# Mutating an antibody Fv against a Bacteroidales HEAT repeat protein

The target is a HEAT repeat domain-containing protein from Bacteroidales, possibly just one domain of it.

Target sequence: NWDVRRSAAGNPNTPVEVLTELAKDSNCDVRCSAAGNPNTPVEVLTELAKDSNWDVRCSAAGNPNTPVEVLTELAKDSNWSVRRSAAGNPNTPVEVLTELAKDSDCDVRRSAA

Starting Fv, numbered sequentially along each chain: VH: QVQLQQSGAELVRPGTSVKVSCKASGYNFTVYPMQWIKQRPGQGLEWIGVISLARDRIDYNANFKGKATLTADKSSSIVYMQLSSLTSDDSAVYFCARILNFSTFALAYWGQGTTLTVSS VL: DVVMTQTPLSLPVSLGDQASISCSSSQSLDSSNGYAELHWYLQKPGQSPKLLIYKVSRRASGVPDRFSGSGSGTYFTLKISRVEAEDLGVYFCSQDDLFSATFGGGTKLEIK

Predicted starting complex, target first:
């Protein structure tokens, strides 16, 4: 059941090896939960940031543990929701926020300010 | 485990000030902004404002500018909301709340509420 | 400013009924490729609001699958497939941002 797997992916107590497998789940909602988990390893977050599904990338952009270089790439994402999440992330560097403040999307600009 | 523990109920006189606290635990306090929400008896929810230590930023609903003042103590992980010039319209339950994460701004974590009664 | 309007204001039901609650916004909450930050909360008597649904359709942790959300643009719906006693209370929709939030007026789900 994907809903059970989604709950496991979101649980901060779920073991790292299980999170790593859930990050490869066929269901995008399971992968979103893994991307948002505070204990998901950096290398797994880096792969989730390249996911084909924009919502998974958005979840990775919103994770406070996502590395600066990954956030910099997510700030250039074609999807405005991904860029908005990157703009809200506390680890996003000021120079990246400066570019996001010029973003074509008003909600991205608001989050960058 | 994220927890928001608010200070106890207050019974105060009109024209005075009160300070409500919200103690955060179970997460990195300085990373996430803290929201404040008002609910008058039997009524809906009204957003008051937000404080973000990470962004060094405080925003208020226009209806609460001059009424509410948000501050924080990083060392104790407490956010304070001061309400000034109290009137009976300020009698309400006040909640602190935190977003789920930075991919969605839904308020997933709520304090238990602080009841303020302003007696005329 | 965005205004959130809920209907109905009161929804009397029998246990086991299907329930449907609507929320409309004064302006579109969609933009290009993303879902709105449109969320649903349940507040039971004497309690804090509890997040049920976020981003239109995503169930929060621990929320039963009898709750579902849908909608786009200016019109959004929360459905409960089989109402249970624990579902009674006031439901709020909201449009939330990192630095602001706007709530609907609420819908009271109560026994006929």
């Amino acid at each position: 059941n994907w809903d059970v797997r989604r709950s496991a992916a979101g649980n901060p107590n779920t073991p790292v090896e299980v999170l790593t497998e859930l990050a490869k789940d066929s269901n995008c909602d399971v992968r979103c939960s893994a991307a948002g988990n505070p204990n998901t390893p950096v290398e797994v977050l880096t792969e989730l940031a390249k996911d084909s599904n924009w919502d998974v990338r958005c979840s990775a952009a919103g994770n406070p543990n996502t590395p600066v270089e990954v956030l910099t790439e997510l700030a250039k994402d074609s999807n405005w929701s991904v860029r908005r999440s990157a703009a809200g992330n506390p680890n996003t560097p000021v120079e990246v926020l400066t570019e996001l403040a010029k973003d074509s999307d008003c909600d991205v600009r608001r989050s960058a300010a | 485990q994220v927890q928001l523990q608010q200070s106890g109920a207050e019974l105060v006189r009109p024209g005075t000030s009160v300070k409500v606290s919200c103690k955060a635990s179970g997460y990195n306090f300085t990373v996430y902004p803290m929201q404040w929400i008002k609910q008058r008896p039997g009524q809906g929810l009204e957003w008051i404002g937000v404080i973000s230590l990470a962004r060094d930023r405080i925003d208020y609903n226009a209806n609460f500018k001059g009424k509410a003042t948000l501050t924080a103590d990083k060392s104790s992980s407490i956010v304070y909301m001061q309400l000034s010039s109290l009137t009976s319209d300020d009698s309400a339950v006040y909640f602190c709340a935190r977003i789920l994460n930075f991919s969605t701004f839904a308020l997933a974590y709520w304090g238990q509420g602080t009841t303020l009664t302003v007696s005329s | 400013d965005v205004v959130m309007t809920q209907t109905p204001l009161s929804l009397p039901v029998s246990l086991g009924d299907q329930a449907s609650i609507s929320c409309s916004s004064s302006q579109s909450l969609d933009s290009s490729n993303g879902y709105a930050e449109l969320h649903w909360y349940l507040q039971k008597p004497g309690q804090s609001p509890k997040l049920l649904i976020y981003k239109v359709s995503r169930r929060a942790s621990g929320v039963p699958d009898r709750f579902s959300g849908s909608g786009s643009g200016t019109y959004f719906t929360l459905k409960i497939s089989r109402v249970e006693a624990e579902d009674l209370g006031v439901y709020f929709c909201s449009q939330d941002d990192l630095f602001s939030a706007t709530f609907g007026g609420g819908t009271k789900l109560e026994i006929k």

All structures and binding outcomes here are computational predictions, and none comes from an assay.

## Round 1

VH Ala54 to Arg, Phe102 to Val and Phe105 to Leu together are a probable impairment. The mutant cannot be placed reliably on the target.

In the template, CDR-H2's Ala54 only grazes target Pro90. In CDR-H3, Phe102 lies against target Gly62, Gly88 and Pro90, and Phe105 rests on target Arg84. Shrinking both rings plausibly costs packing, but the mutations can't be judged separately.

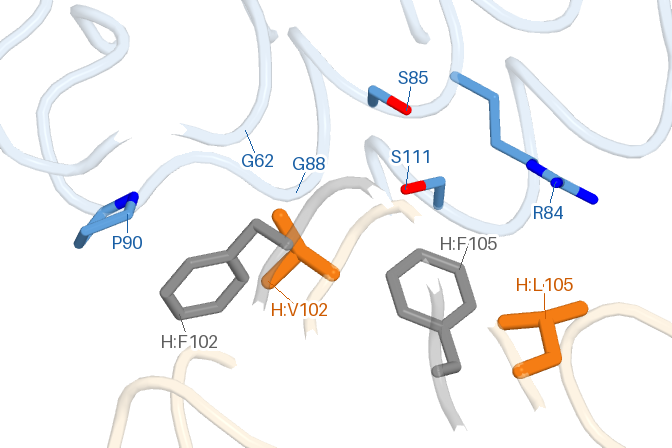
VH Phe102 to Val and Phe105 to Leu near target Gly62, Arg84, Gly88 and Pro90, with old side chains gray, new ones orange and target residues blue. Dashes in these pictures mark polar contacts in a single prediction; the description keeps to bonds found in a majority of the models.

## Round 2

With VL Tyr35 to Arg, predicted binding goes up against the template.

This CDR-L1 tyrosine packs against target Trp54, whereas arginine forms a salt bridge with neighboring target Asp55. Pairing with that acid seems worth more than the ring contact, even though VL Glu37 also stops packing on target Arg84. Arg35 joins the template.

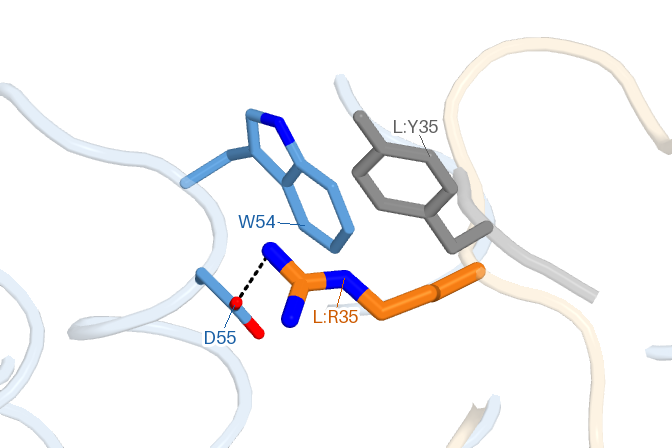
VL Tyr35 to Arg beside target Trp54 and Asp55.

## Round 3

VH Ser103 to Gly is predicted to be strongly unfavorable for binding.

The serine sits against target Cys58, and the glycine version yields no dependable pose. Losing that contact or loosening CDR-H3 could matter in this template, but so small a contact hardly explains so large a drop.

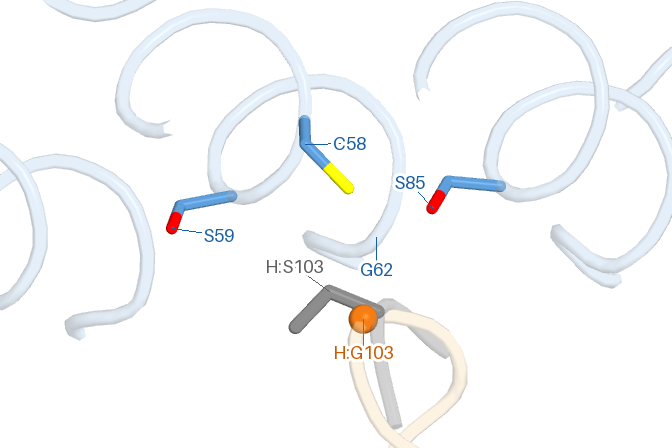
VH Ser103 to Gly near target Cys58, Ser59, Gly62 and Ser85.

## Round 4

VH Ala106 to Leu, with VL Asp97 to Pro and Phe99 to Tyr, is a probable improvement.

In CDR-L3, Asp97 bridges to target Arg110 but also sits near the like-charged target Asp107. Proline gives up both interactions and makes a backbone hydrogen bond to target Arg84. VH 106 and VL 99 have no lasting target contact before or after.

Elsewhere, VH Phe105 adds packing on target Ser85, and VH Phe102 trades a backbone hydrogen bond with target Gly62 for one with Ser85. Charge relief or loop reshaping may help, though no mutation is tested alone. All three are kept.

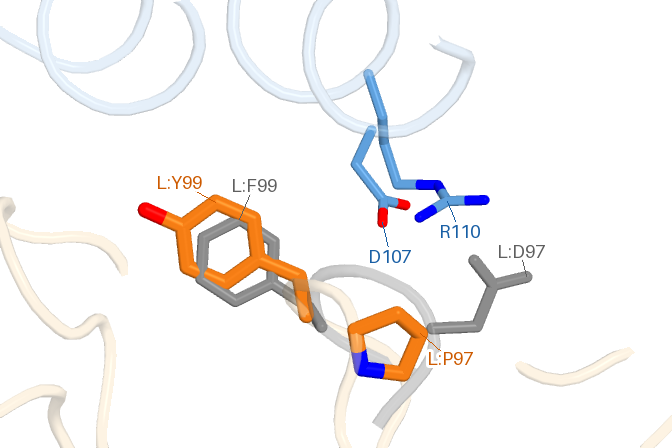
VL Asp97 to Pro and Phe99 to Tyr near target Asp107 and Arg110, with the old binder laid onto the new pose.

## Round 5

VH Phe105 to Ile sends predicted binding far below the template's.

The ring covers target Arg84 and Ser85, while isoleucine keeps no steady hold on the target. VH Phe102 also loses its backbone bond to Ser85. Greasiness alone seems insufficient here, perhaps because a flat ring lies along an arginine better than a short, branched side chain does.

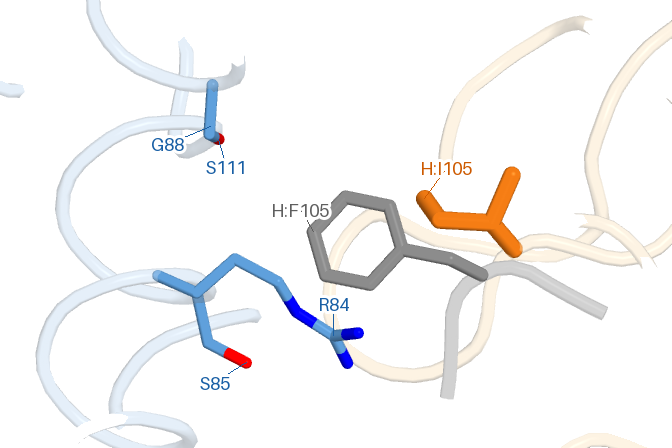
VH Phe105 to Ile near target Arg84 and Ser85.

## Round 6

VH Ser103 to Leu plus VL Asn33 to Arg is predicted to be highly unfavorable.

Ser103 touches target Cys58. CDR-L1's Asn33 nestles against target Trp54 and Trp80, with a backbone hydrogen bond to Trp54. Both replacements are bulkier and might crowd these sites, but the pose is too uncertain to say.

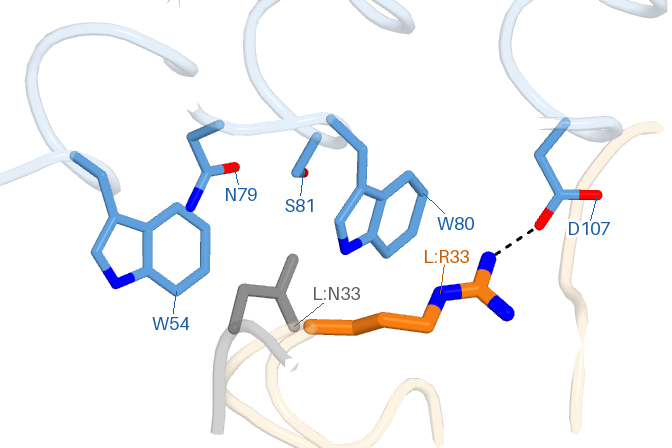
VL Asn33 to Arg near target Trp54, Asn79 and Trp80.

## Round 7

VH Ser103 to Asn with VL Ser31 to Arg is probably a wash.

Asn103 keeps the contact with target Cys58 and adds hydrogen bonds to target Ser59 and Ser85. Where Ser31 only brushes target Trp80, arginine packs on it and pairs with target Asp105 and Asp107.

However, VH Phe102 comes off target Gly62 and VL Asn33 stops packing on target Trp54, which may cancel the gains. The template stays.

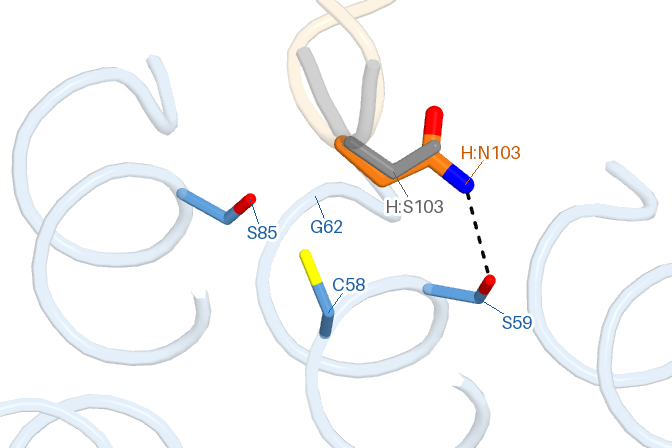
VH Ser103 to Asn near target Cys58, Ser59 and Ser85.

## Round 8

With VH Phe102 to Tyr, VH Thr104 to Gln and VL Asn33 to Glu, predicted binding goes down.

Tyr102 reproduces the phenylalanine's contacts, and Gln104 loses the threonine's faint touch on target Arg84. Glu33 leaves target Trp54 and hydrogen bonds to target Asn79 and Trp80. That departure is the most visible loss, though the cause isn't isolated.

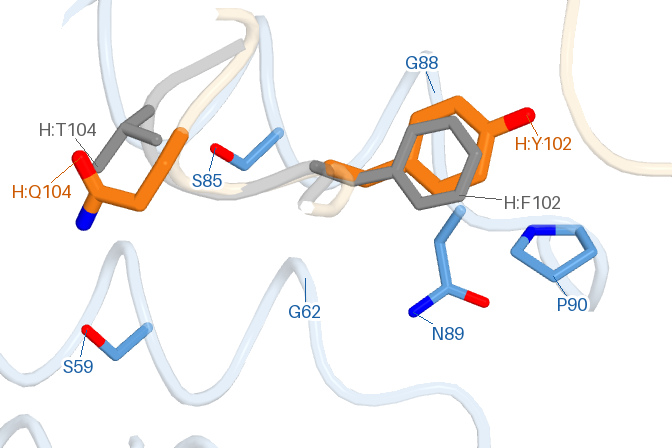
VH Phe102 to Tyr and Thr104 to Gln near target Gly62, Ser85, Gly88 and Pro90.

## Round 9

VL Asn33 to Phe plus Leu98 to Asp is very unfavorable for predicted binding.

No trustworthy complex emerges. Phenylalanine may be too big for Asn33's place by target Trp54 and Trp80. Leu98 packs on target Arg110 and Ser111, so aspartate removes a nonpolar surface and brings a negative charge toward target Asp107. Either could be responsible.

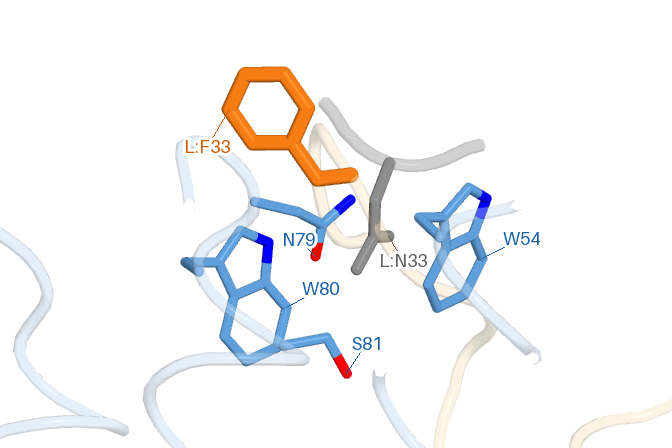
VL Asn33 to Phe near target Trp54, Asn79, Trp80 and Ser81.

## Round 10

VH Phe102 to Trp is a probable wash.

Tryptophan retains the packing on target Gly62, Gly88 and Pro90 and the backbone bond to Ser85, and it also reaches Asn89. Glycines leave a flat surface that seems to accept rings of different sizes without rewarding extra bulk. Phe102 stays.

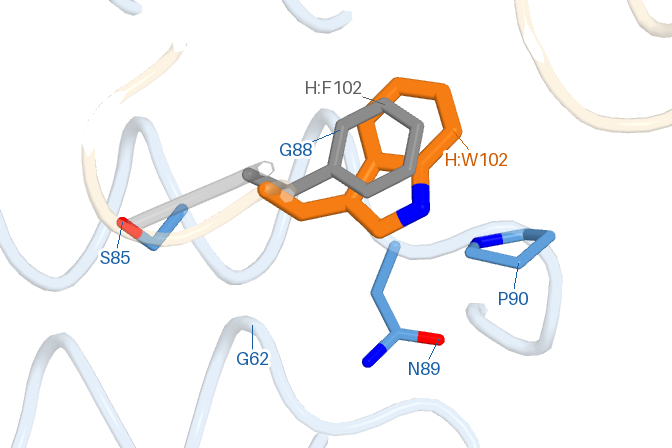
VH Phe102 to Trp near target Gly62, Gly88, Asn89 and Pro90.

## Round 11

VH Phe105 to Leu, with VL Ser31 to Glu and Arg58 to Lys, lowers predicted binding against the template.

Leu105 only skims target Arg84, and VH Phe102 again loses its bond to target Ser85. Glu31 packs on target Trp80 but puts a negative charge near target Asp107. CDR-L2's Lys58 keeps the salt bridge to target Asp55 and adds one to Asp29. The lost ring and the repulsion are the likelier culprits.

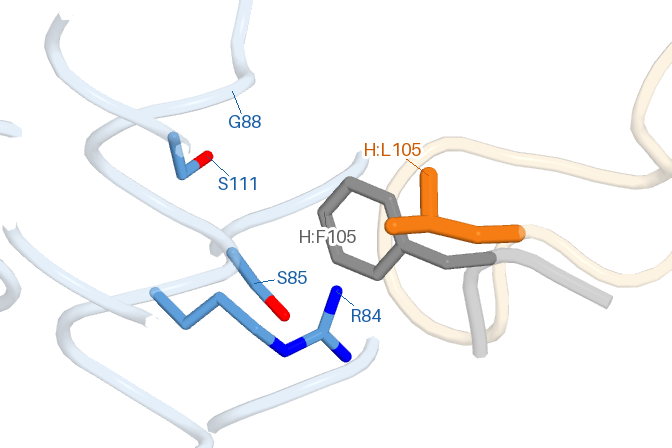
VH Phe105 to Leu near target Arg84 and Ser85.

## Round 12

VL Lys55 to Gly is predicted to be favorable for binding.

This CDR-L2 lysine starts out paired with target Asp55, but by now has only glancing contact with it and Trp54. Glycine makes no steady contact itself. Instead, VL Arg35 gains packing on Trp54 and regains its salt bridge to Asp55, while VH Arg55 packs on target Ala113.

Removing a competing positive side chain probably lets Arg35 settle in. Gly55 is carried forward.

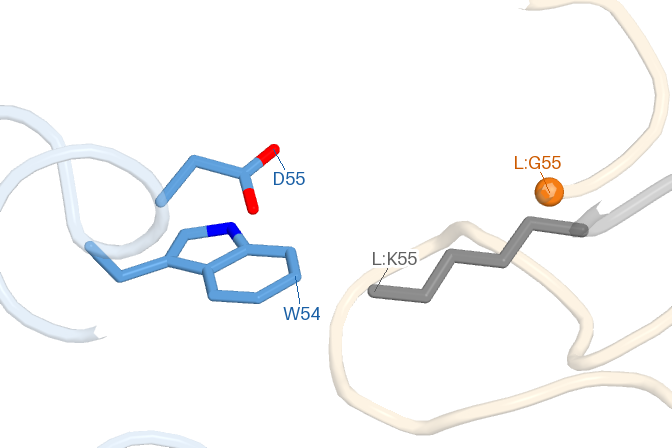
VL Lys55 to Gly beside target Trp54 and Asp55.

## Round 13

VH Arg57 to Trp with VH Ser103 to Gly is a probable improvement.

In CDR-H2, Arg57 touches target Ala113, whereas tryptophan packs on target Arg110, a good partner for an aromatic face. Around it, VH Asp59 gains a salt bridge to Arg110, VL Tyr99 gains a backbone bond to it, and VL Leu98 reaches target Asp107.

Ser103 by now packs on target Ser59 and bonds to Ser85 through its backbone, and glycine keeps only the bond. The same mutation fares badly in round 3, so its effect apparently depends on context. It may be helpful here or merely tolerated. Both mutations are kept.

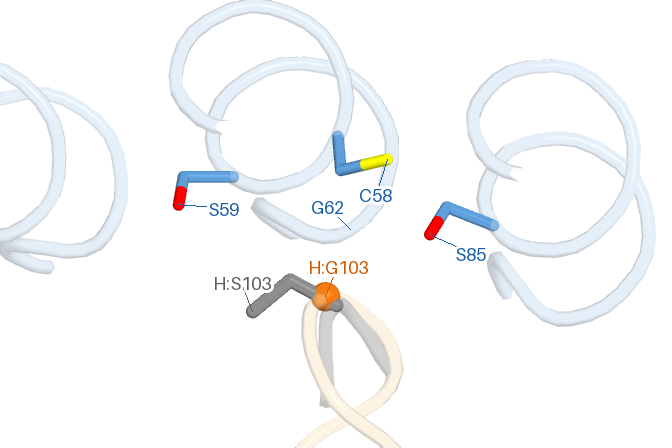
VH Ser103 to Gly near target Cys58, Ser59 and Ser85.

## Round 14

With VH Asp59 to Trp and Phe105 to Gln, predicted binding falls below the template's.

Trp59 replaces the salt bridge to target Arg110 with packing. Gln105 swaps the ring's packing for hydrogen bonds to target Ser111 and the Arg84 backbone. CDR-L3 also loses contacts, from Pro97 to target Arg84 and from Leu98 to target Asp107. The new interactions apparently don't cover these losses.

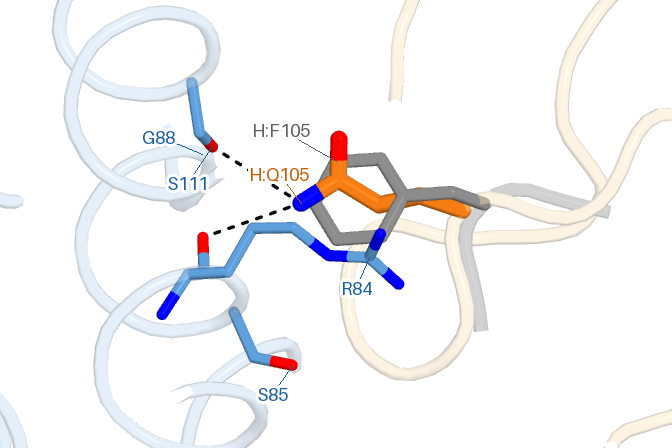
VH Phe105 to Gln near target Arg84, Ser85 and Ser111.

## Round 15

VL Leu98 to Trp is predicted to be severely unfavorable.

Leucine fits among target Arg84, Asp107, Arg110 and Ser111, with a backbone bond to Arg110. Tryptophan retains only packing on Arg110. VH Asp59 loses its salt bridge there, and VH Arg55 lets go of target Ala112 and Ala113. The large ring probably wedges this part of the interface apart.

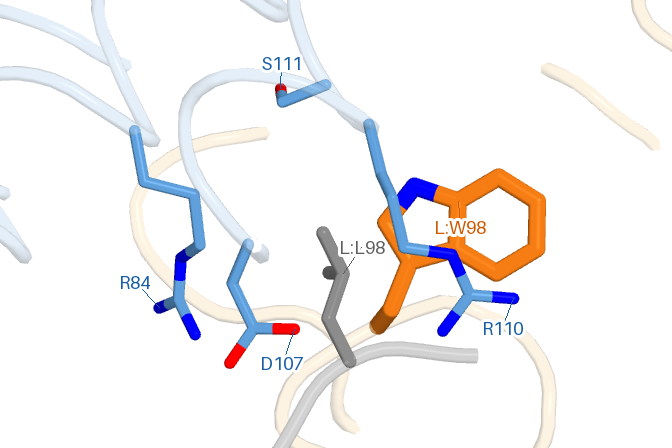
VL Leu98 to Trp near target Arg84, Asp107, Arg110 and Ser111.

## The best design and what the target wants

The round 13 design is the best overall, with a confidently modelled interface and predicted binding far better than the start. It carries VH Trp57, Gly103 and Leu106, and VL Arg35, Gly55, Pro97 and Tyr99.

Final sequence: VH: QVQLQQSGAELVRPGTSVKVSCKASGYNFTVYPMQWIKQRPGQGLEWIGVISLARDWIDYNANFKGKATLTADKSSSIVYMQLSSLTSDDSAVYFCARILNFGTFLLAYWGQGTTLTVSS VL: DVVMTQTPLSLPVSLGDQASISCSSSQSLDSSNGRAELHWYLQKPGQSPKLLIYGVSRRASGVPDRFSGSGSGTYFTLKISRVEAEDLGVYFCSQDPLYSATFGGGTKLEIK

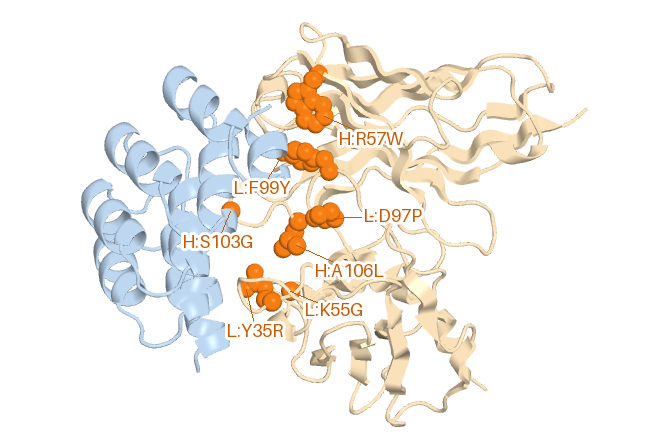
The final complex, with the target pale blue, the binder pale orange and side chains that differ from the start as orange spheres.

The predictions favor aromatic rings in CDR-H3. VH 102 covers target Gly88 and Pro90 about equally well as Phe or Trp. VH 105 wants Phe against target Arg84 and Ser85, since every design replacing it does worse, though only Ile is tested alone. VH 103 depends on context, and ends up bonding to Ser85 through its backbone.

Around target Arg110, the favored arrangement is a ring at VH 57, an acid at VH 59 and a moderately sized hydrophobe, Leu, at VL 98. VH Arg55, never varied, hydrogen bonds to the nearby target backbone.

At target Trp54 and Trp80, the predictions favor a compact, polar Asn at VL 33, although its alternatives appear only in combinations. Target Asp55 and Asp29 suit positive partners, supplied by VL Arg35 and Arg58, with VL 55 kept small to leave room.

Avoid a bulky ring at VL 98 and the loss of the ring at VH 105, and be wary of acids near target Asp107. Extra contacts alone don't reliably improve predicted binding.